The target was a HEPN domain-containing protein, and the sequence used may represent just one of its domains.

Target sequence: MKDEVKNWIDSARYDFETAENLFASGRYIYTVFMCHLSLEKMIKAKIEEITGKAPPRSHDLEYLLSIAGLSPDKEAEIFISEISNLSIVTRYPGDFHRMLKDFSKVRTEFILNKTKEIIEWIKKCLTP

The site was largely helical, with hydrophobic side chains lying among charged ones. The binder was a nanobody, numbered here sequentially along its chain rather than by an antibody convention.

Starting nanobody: QVKLEESGGGLVQAGGSLRLSCAASGSISNFYAMGWFRQAPGKEREFVADINLSNGSTYYADSVKGRFTIYRDNYKNTVYLQMNSLKPEDTAVYYCNAFNELRLRSYWGQGTQVTVSS

In silico complex, binder last:
Amino acid sequence: MKDEVKNWIDSARYDFETAENLFASGRYIYTVFMCHLSLEKMIKAKIEEITGKAPPRSHDLEYLLSIAGLSPDKEAEIFISEISNLSIVTRYPGDFHRMLKDFSKVRTEFILNKTKEIIEWIKKCLTP
Amino acid sequence: QVKLEESGGGLVQAGGSLRLSCAASGSISNFYAMGWFRQAPGKEREFVADINLSNGSTYYADSVKGRFTIYRDNYKNTVYLQMNSLKPEDTAVYYCNAFNELRLRSYWGQGTQVTVSS
Repeated sequence: MKDEVKNWIDSARYDFETAENLFASGRYIYTVFMCHLSLEKMIKAKIEEITGKAPPRSHDLEYLLSIAGLSPDKEAEIFISEISNLSIVTRYPGDFHRMLKDFSKVRTEFILNKTKEIIEWIKKCLTP
Repeated sequence: QVKLEESGGGLVQAGGSLRLSCAASGSISNFYAMGWFRQAPGKEREFVADINLSNGSTYYADSVKGRFTIYRDNYKNTVYLQMNSLKPEDTAVYYCNAFNELRLRSYWGQGTQVTVSS
């Protein structure tokens, strides 16, 4: 595994652990933000692996998935599409806070768990 | 498309009880949770209670723990909020809410008014 790919993976892991800590502290809007960031970095790890080049600076997970050549199942594809849209909204903090004020523990827990599943799936798609 | 219809609101004396109902019409197969939020005049909408539709786990805002109970009729698309020991600060419009796990977004009812007099 190349150092650049390992750096993306390590950074994604750090971000997901941050999401877990924020969830445990009841900081749900930032839990969701860190989930998105962790997914972005995992997909970028795959892009770096197959291209040998720095990934695009995009935050659009659907776009990044297409470059990575990753084919998640339908449920994961839909989840990634929807959380990518949430990331676009979070670039405008006022909108992000309004949108995520409605997120409860139950709903944030769903996002956290689904994110973990997809991260583990992407890890299996990487060459050991 | 899901439609959410709240009922059970009204005027009650402090210390009294009310039970709110939220009936969902349409398919809820993609819904992870249903719950209640409330909004008092001039205030932001705040979380009250939530129930996981698959495993029945419940979660409450600190301000209502021990006084409110959320539960589901397993044979109906209906969620209830039993509100006991009501206080004037519980006065608000109460909104039913359902969270779609595919869209990662909430669907809202029209709300039901709860007024607690001192």

All structures and changes in binding were computational predictions, not measurements. Each design was compared with the baseline, the best design up to that point.

## Design 1: L104N

Binder L104, in CDR3, lay against target F79, E82, I83, L86 and F110. With asparagine there, predicted binding was reduced, and the model could not place the binder reliably. A polar amide was probably a poor match for this mostly hydrophobic patch.

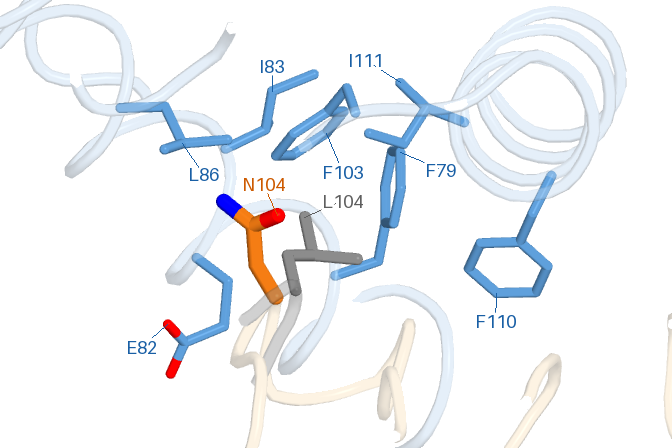
L104N, laid onto the earlier pose near target F79, I83, L86 and F110, with the old side chain gray, the new one orange and target residues blue. Here and below, any dashes link polar atoms that lie close in one sampled model; a bond that most other predictions lack is treated as absent in the text.

## Design 2: Y59E

In CDR2, Y59 rested against target K105. Glutamate left predicted binding essentially unchanged and was not kept. It touched target K105 and V106 and hydrogen-bonded to their backbone, but binder F99 lost contact with target F103, and binder L102 with target I78. The gains and losses may have cancelled.

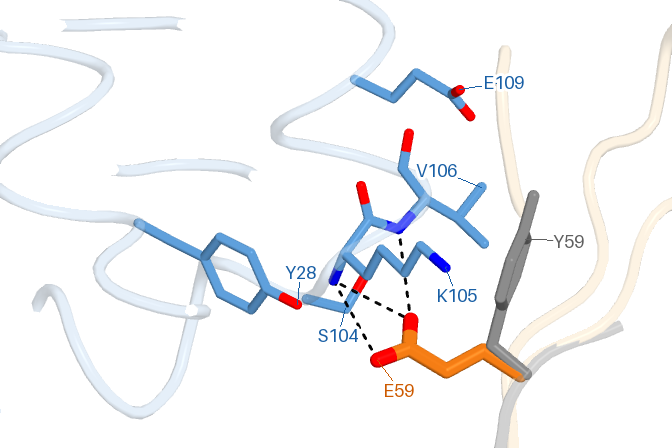
Y59E beside target K105 and V106.

## Design 3: N52H

N52, also in CDR2, only grazed target V106. Histidine made the nanobody less likely to bind, by the model. No dependable complex emerged; the bulkier ring may have been hard to accommodate.

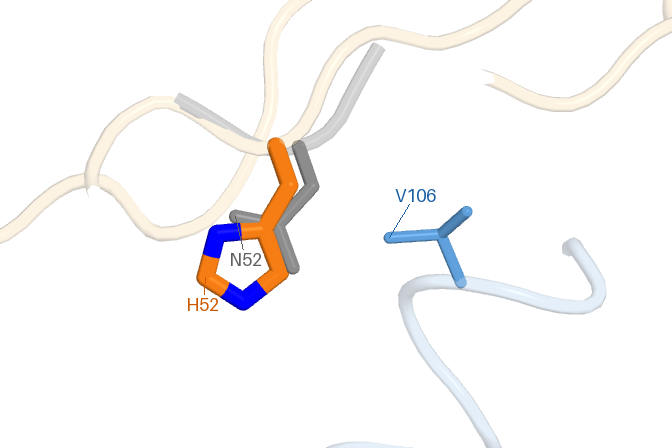
N52H near target V106.

## Design 4: N97S

At the base of CDR3, N97 hydrogen-bonded to target R107. Serine greatly improved predicted binding, and this design became the baseline. S97 kept a hydrogen bond to R107 and added one involving backbone, while binder S106 gained a bond to the backbone of target D102. The smaller polar side chain plausibly let the arginine settle in better.

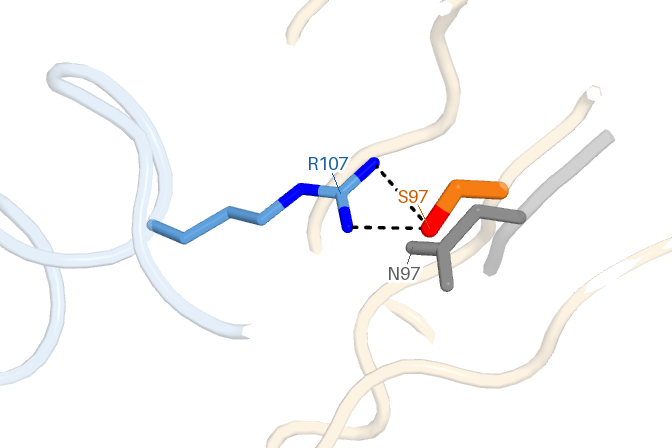
N97S with target R107.

## Design 5: Y32N

Y32, in CDR1, contacted both V106 and F110 of the target. Asparagine was expected to hurt binding badly. It reached only F110, suggesting that a short polar side chain could not cover both hydrophobic residues.

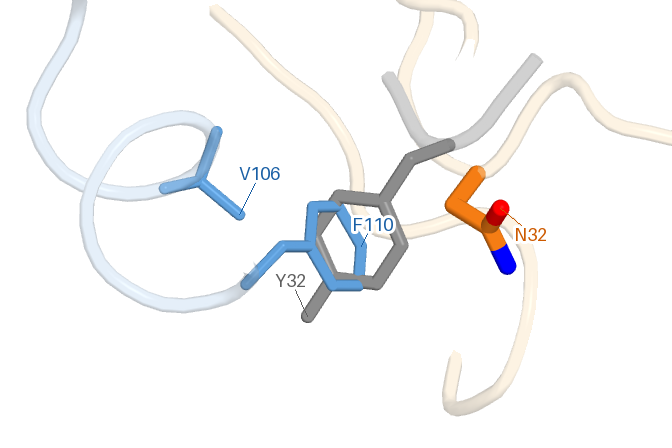
Y32N facing target V106 and F110.

## Design 6: Y32F

This substitution removed only the hydroxyl from the tyrosine that spanned target V106 and F110. Predicted binding was reduced. The ring kept both contacts, and binder N52 moved against V106, so the contacts did not explain the loss. The hydroxyl apparently contributed something of its own.

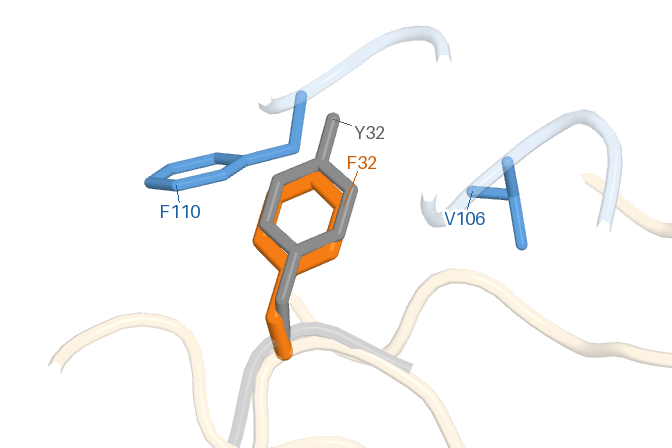
Y32F alongside target V106 and F110.

## Design 7: S106G

Binder S106, in CDR3, hydrogen-bonded to target R107 and the backbone of target D102. Glycine made little difference to predicted binding and was not adopted. It had no persistent target contact, and other contacts shifted: binder F37, N52 and E101 gained some, while binder R45, R103 and L104 each lost one. This rearrangement may have compensated for the missing hydrogen bonds.

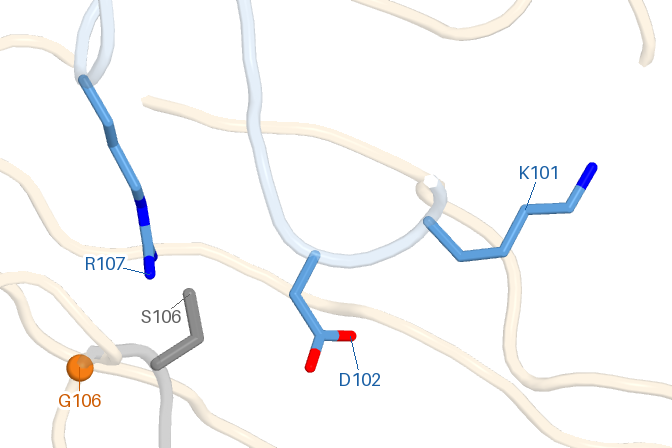
S106G near target D102 and R107.

## Design 8: L104N

In the N97S baseline, binder L104 touched target F79, E82, I83, L86, F110 and I111. This time asparagine sharply reduced predicted binding. The binder's position again became uncertain, so the improvement around target R107 apparently could not replace the leucine's hydrophobic contacts.

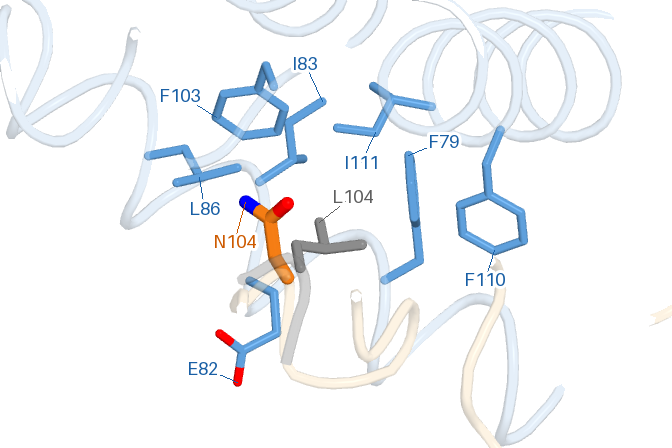
L104N, laid onto the earlier pose among target F79, I83, L86, F110 and I111.

## Design 9: A33S

A33, in CDR1, made only faint contact with target V106 and R107. With serine, the nanobody was much less likely to bind, by the model. No reliable arrangement was found. Such light contacts did not account for the effect, though the added hydroxyl may have lacked room or a partner.

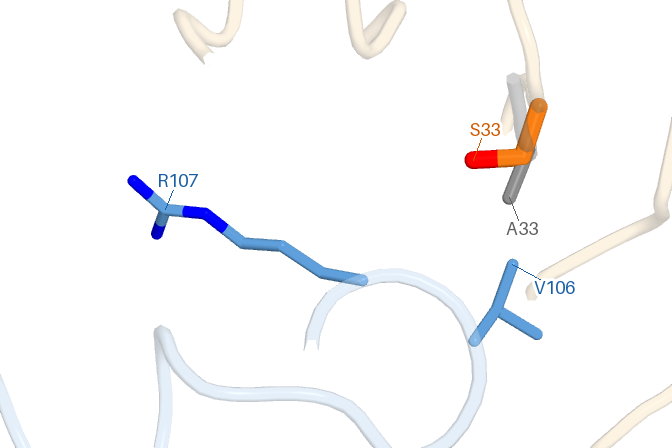
A33S close to target V106 and R107.

## Design 10: E101A

Binder E101, in CDR3, leaned on target F110. Alanine was expected to help binding and was carried forward with N97S. It retained the F110 contact, so the benefit probably came from removing a carboxylate from beside a hydrophobic ring.

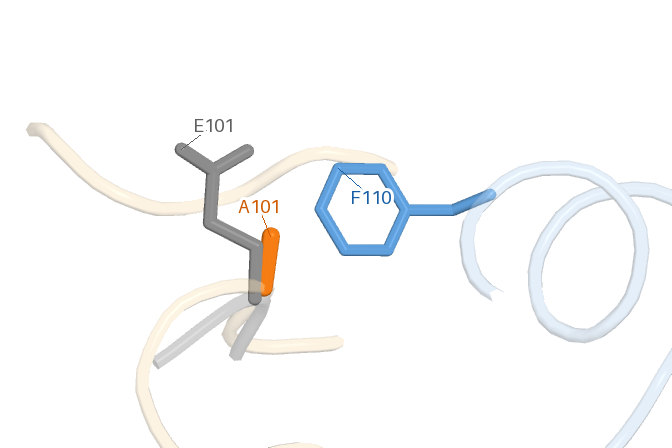
E101A next to target F110.

## Design 11: F99Y

In CDR3, F99 sat against target F103 and R107. Predicted binding fell steeply with tyrosine, and the model no longer settled on a pose. The extra hydroxyl may have clashed, or been buried without a hydrogen-bond partner.

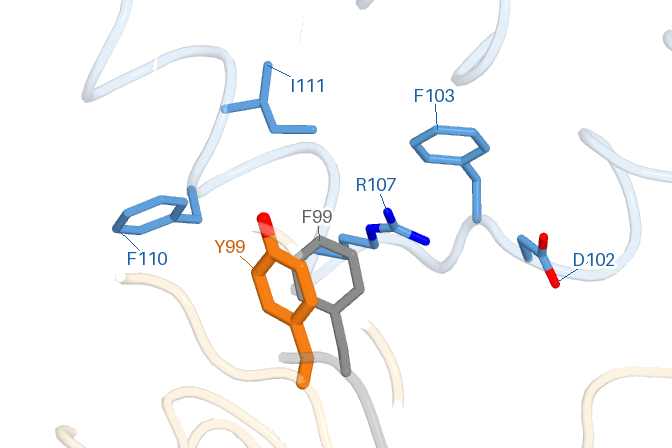
F99Y among target F103, R107 and F110.

## Design 12: Y32L

Leucine replaced the binder tyrosine that bridged target V106 and F110. Predicted binding was greatly reduced. L32 touched only F110, and binder W108 lost contact with target K101. Taken with the asparagine and phenylalanine designs, this suggested that an aromatic ring's reach mattered more than hydrophobicity alone, with tyrosine the best fit.

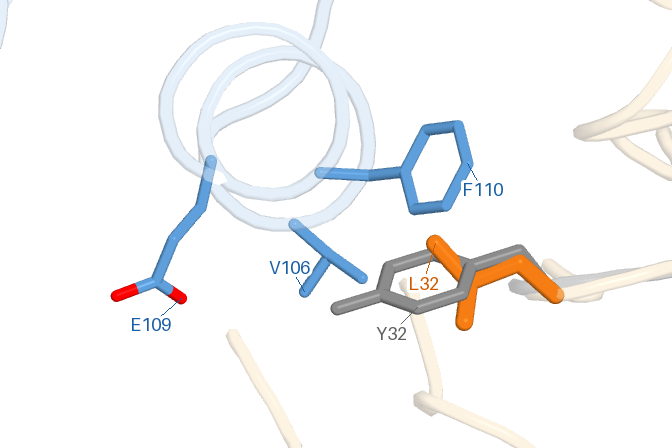
Y32L opposite target V106 and F110.

## Design 13: S97N

This substitution restored the original asparagine in place of the serine that hydrogen-bonded to target R107. The model rated the result far less likely to bind and could not position it with confidence. The reversal supported a preference for the smaller side chain, which held with E101A present.

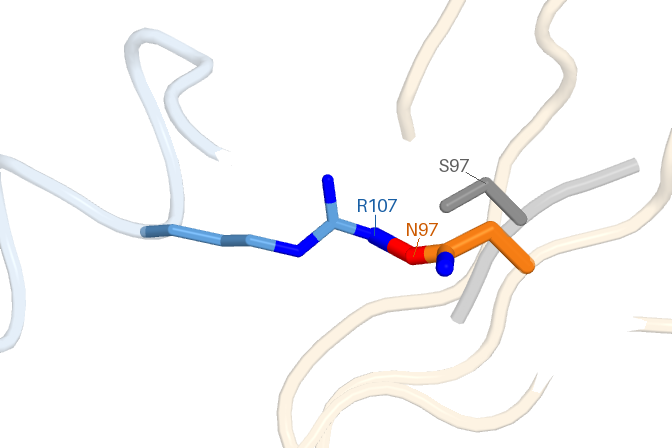
S97N beside target R107.

## Design 14: D50E

D50, in CDR2, formed a salt bridge with target R107, hydrogen-bonded to target S104 and touched target V106. Glutamate improved predicted binding and joined N97S and E101A in the baseline. All three interactions remained. The extra methylene perhaps let the same negative charge meet its partners with better geometry.

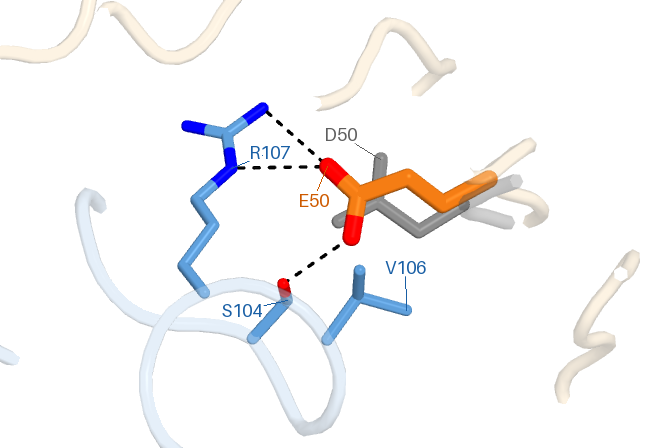
D50E with target S104, V106 and R107.

## Design 15: L102T

Binder L102, in CDR3, rested on target I78. Predicted binding was about the same with threonine, and the baseline kept leucine. T102 merely brushed target I78 and E82, suggesting that close packing here added little.

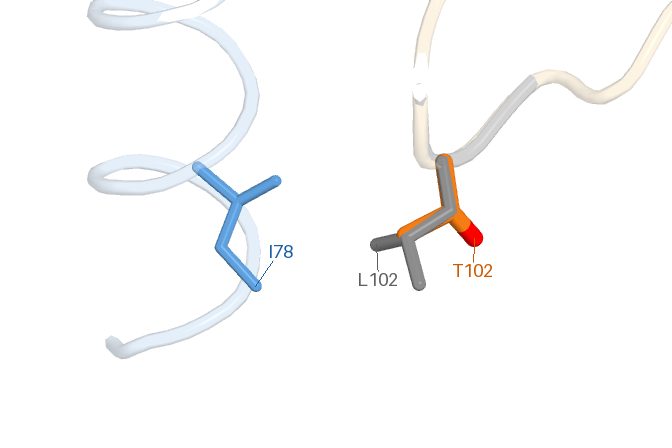
L102T near target I78.

## Design 16: N52S

By now, binder N52 lay against target V106. Serine was expected to hurt binding. It made only marginal contact with V106, although binder R45 gained a salt bridge with target D102. Since the larger histidine had also fared worse, asparagine's intermediate size seemed to suit this spot.

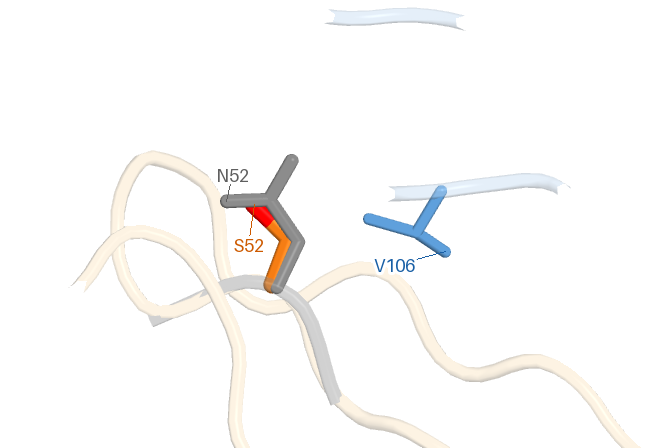
N52S adjacent to target V106.

## Design 17: R103G

Binder R103, in CDR3, formed a salt bridge with target E82. Glycine caused a large drop in predicted binding. It scarcely reached E82, while binder F47 lost contact with target S104, and binder L104 with target I111. The salt bridge had also disappeared in S106G without a net cost, so added loop flexibility beside L104 may have shared the blame.

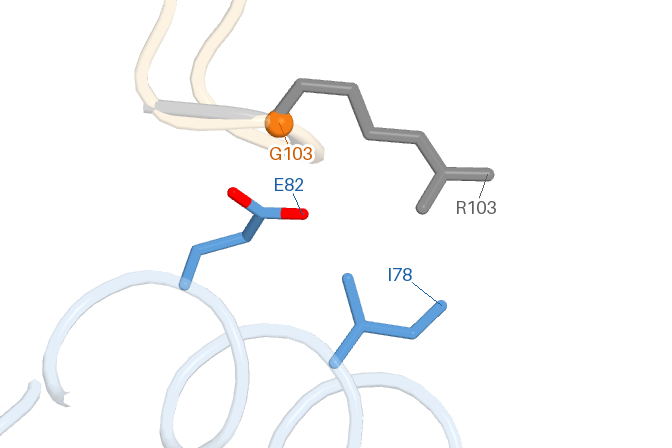
R103G near target I78 and E82.

## What the predictions favored

The best design overall was D50E/N97S/E101A. It had a confidently modelled interface and was far more likely to bind than the starting nanobody, by the model.

Final nanobody: QVKLEESGGGLVQAGGSLRLSCAASGSISNFYAMGWFRQAPGKEREFVAEINLSNGSTYYADSVKGRFTIYRDNYKNTVYLQMNSLKPEDTAVYYCSAFNALRLRSYWGQGTQVTVSS

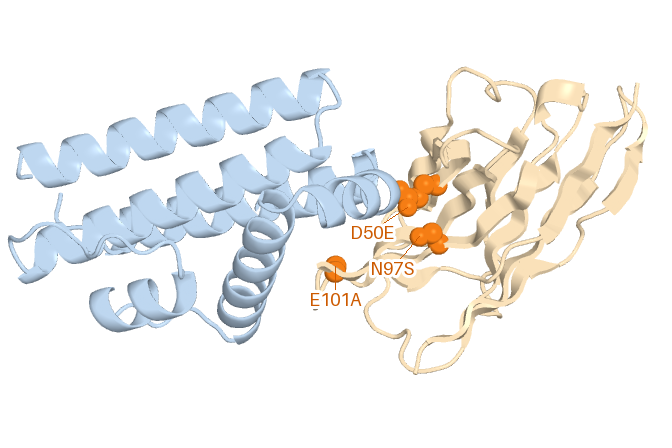
The whole final complex, with the target pale blue, the binder pale orange and the side chains changed from the start as orange spheres.

The predictions favored a binder that combined hydrophobic coverage with well-fitted polar partners. The target patch of F79, I83, L86, F110 and I111 called for a nonpolar side chain, supplied by binder L104. Target V106 and F110 were best spanned by tyrosine at binder position 32, with a small uncharged alanine at 101 also meeting F110. Target R107 was best served by glutamate at binder position 50, serine at 97 and phenylalanine at 99. Arginine was preferred at binder position 103, opposite target E82, and asparagine at 52, against target V106.

Binder positions 59, 102 and 106 each tolerated the one substitution tried. The changes to avoid, according to the model, were a polar amide at 104, added hydroxyls at 33 or 99, a return to the larger asparagine at 97, glycine at 103, a larger or smaller side chain at 52, and loss of the tyrosine at 32.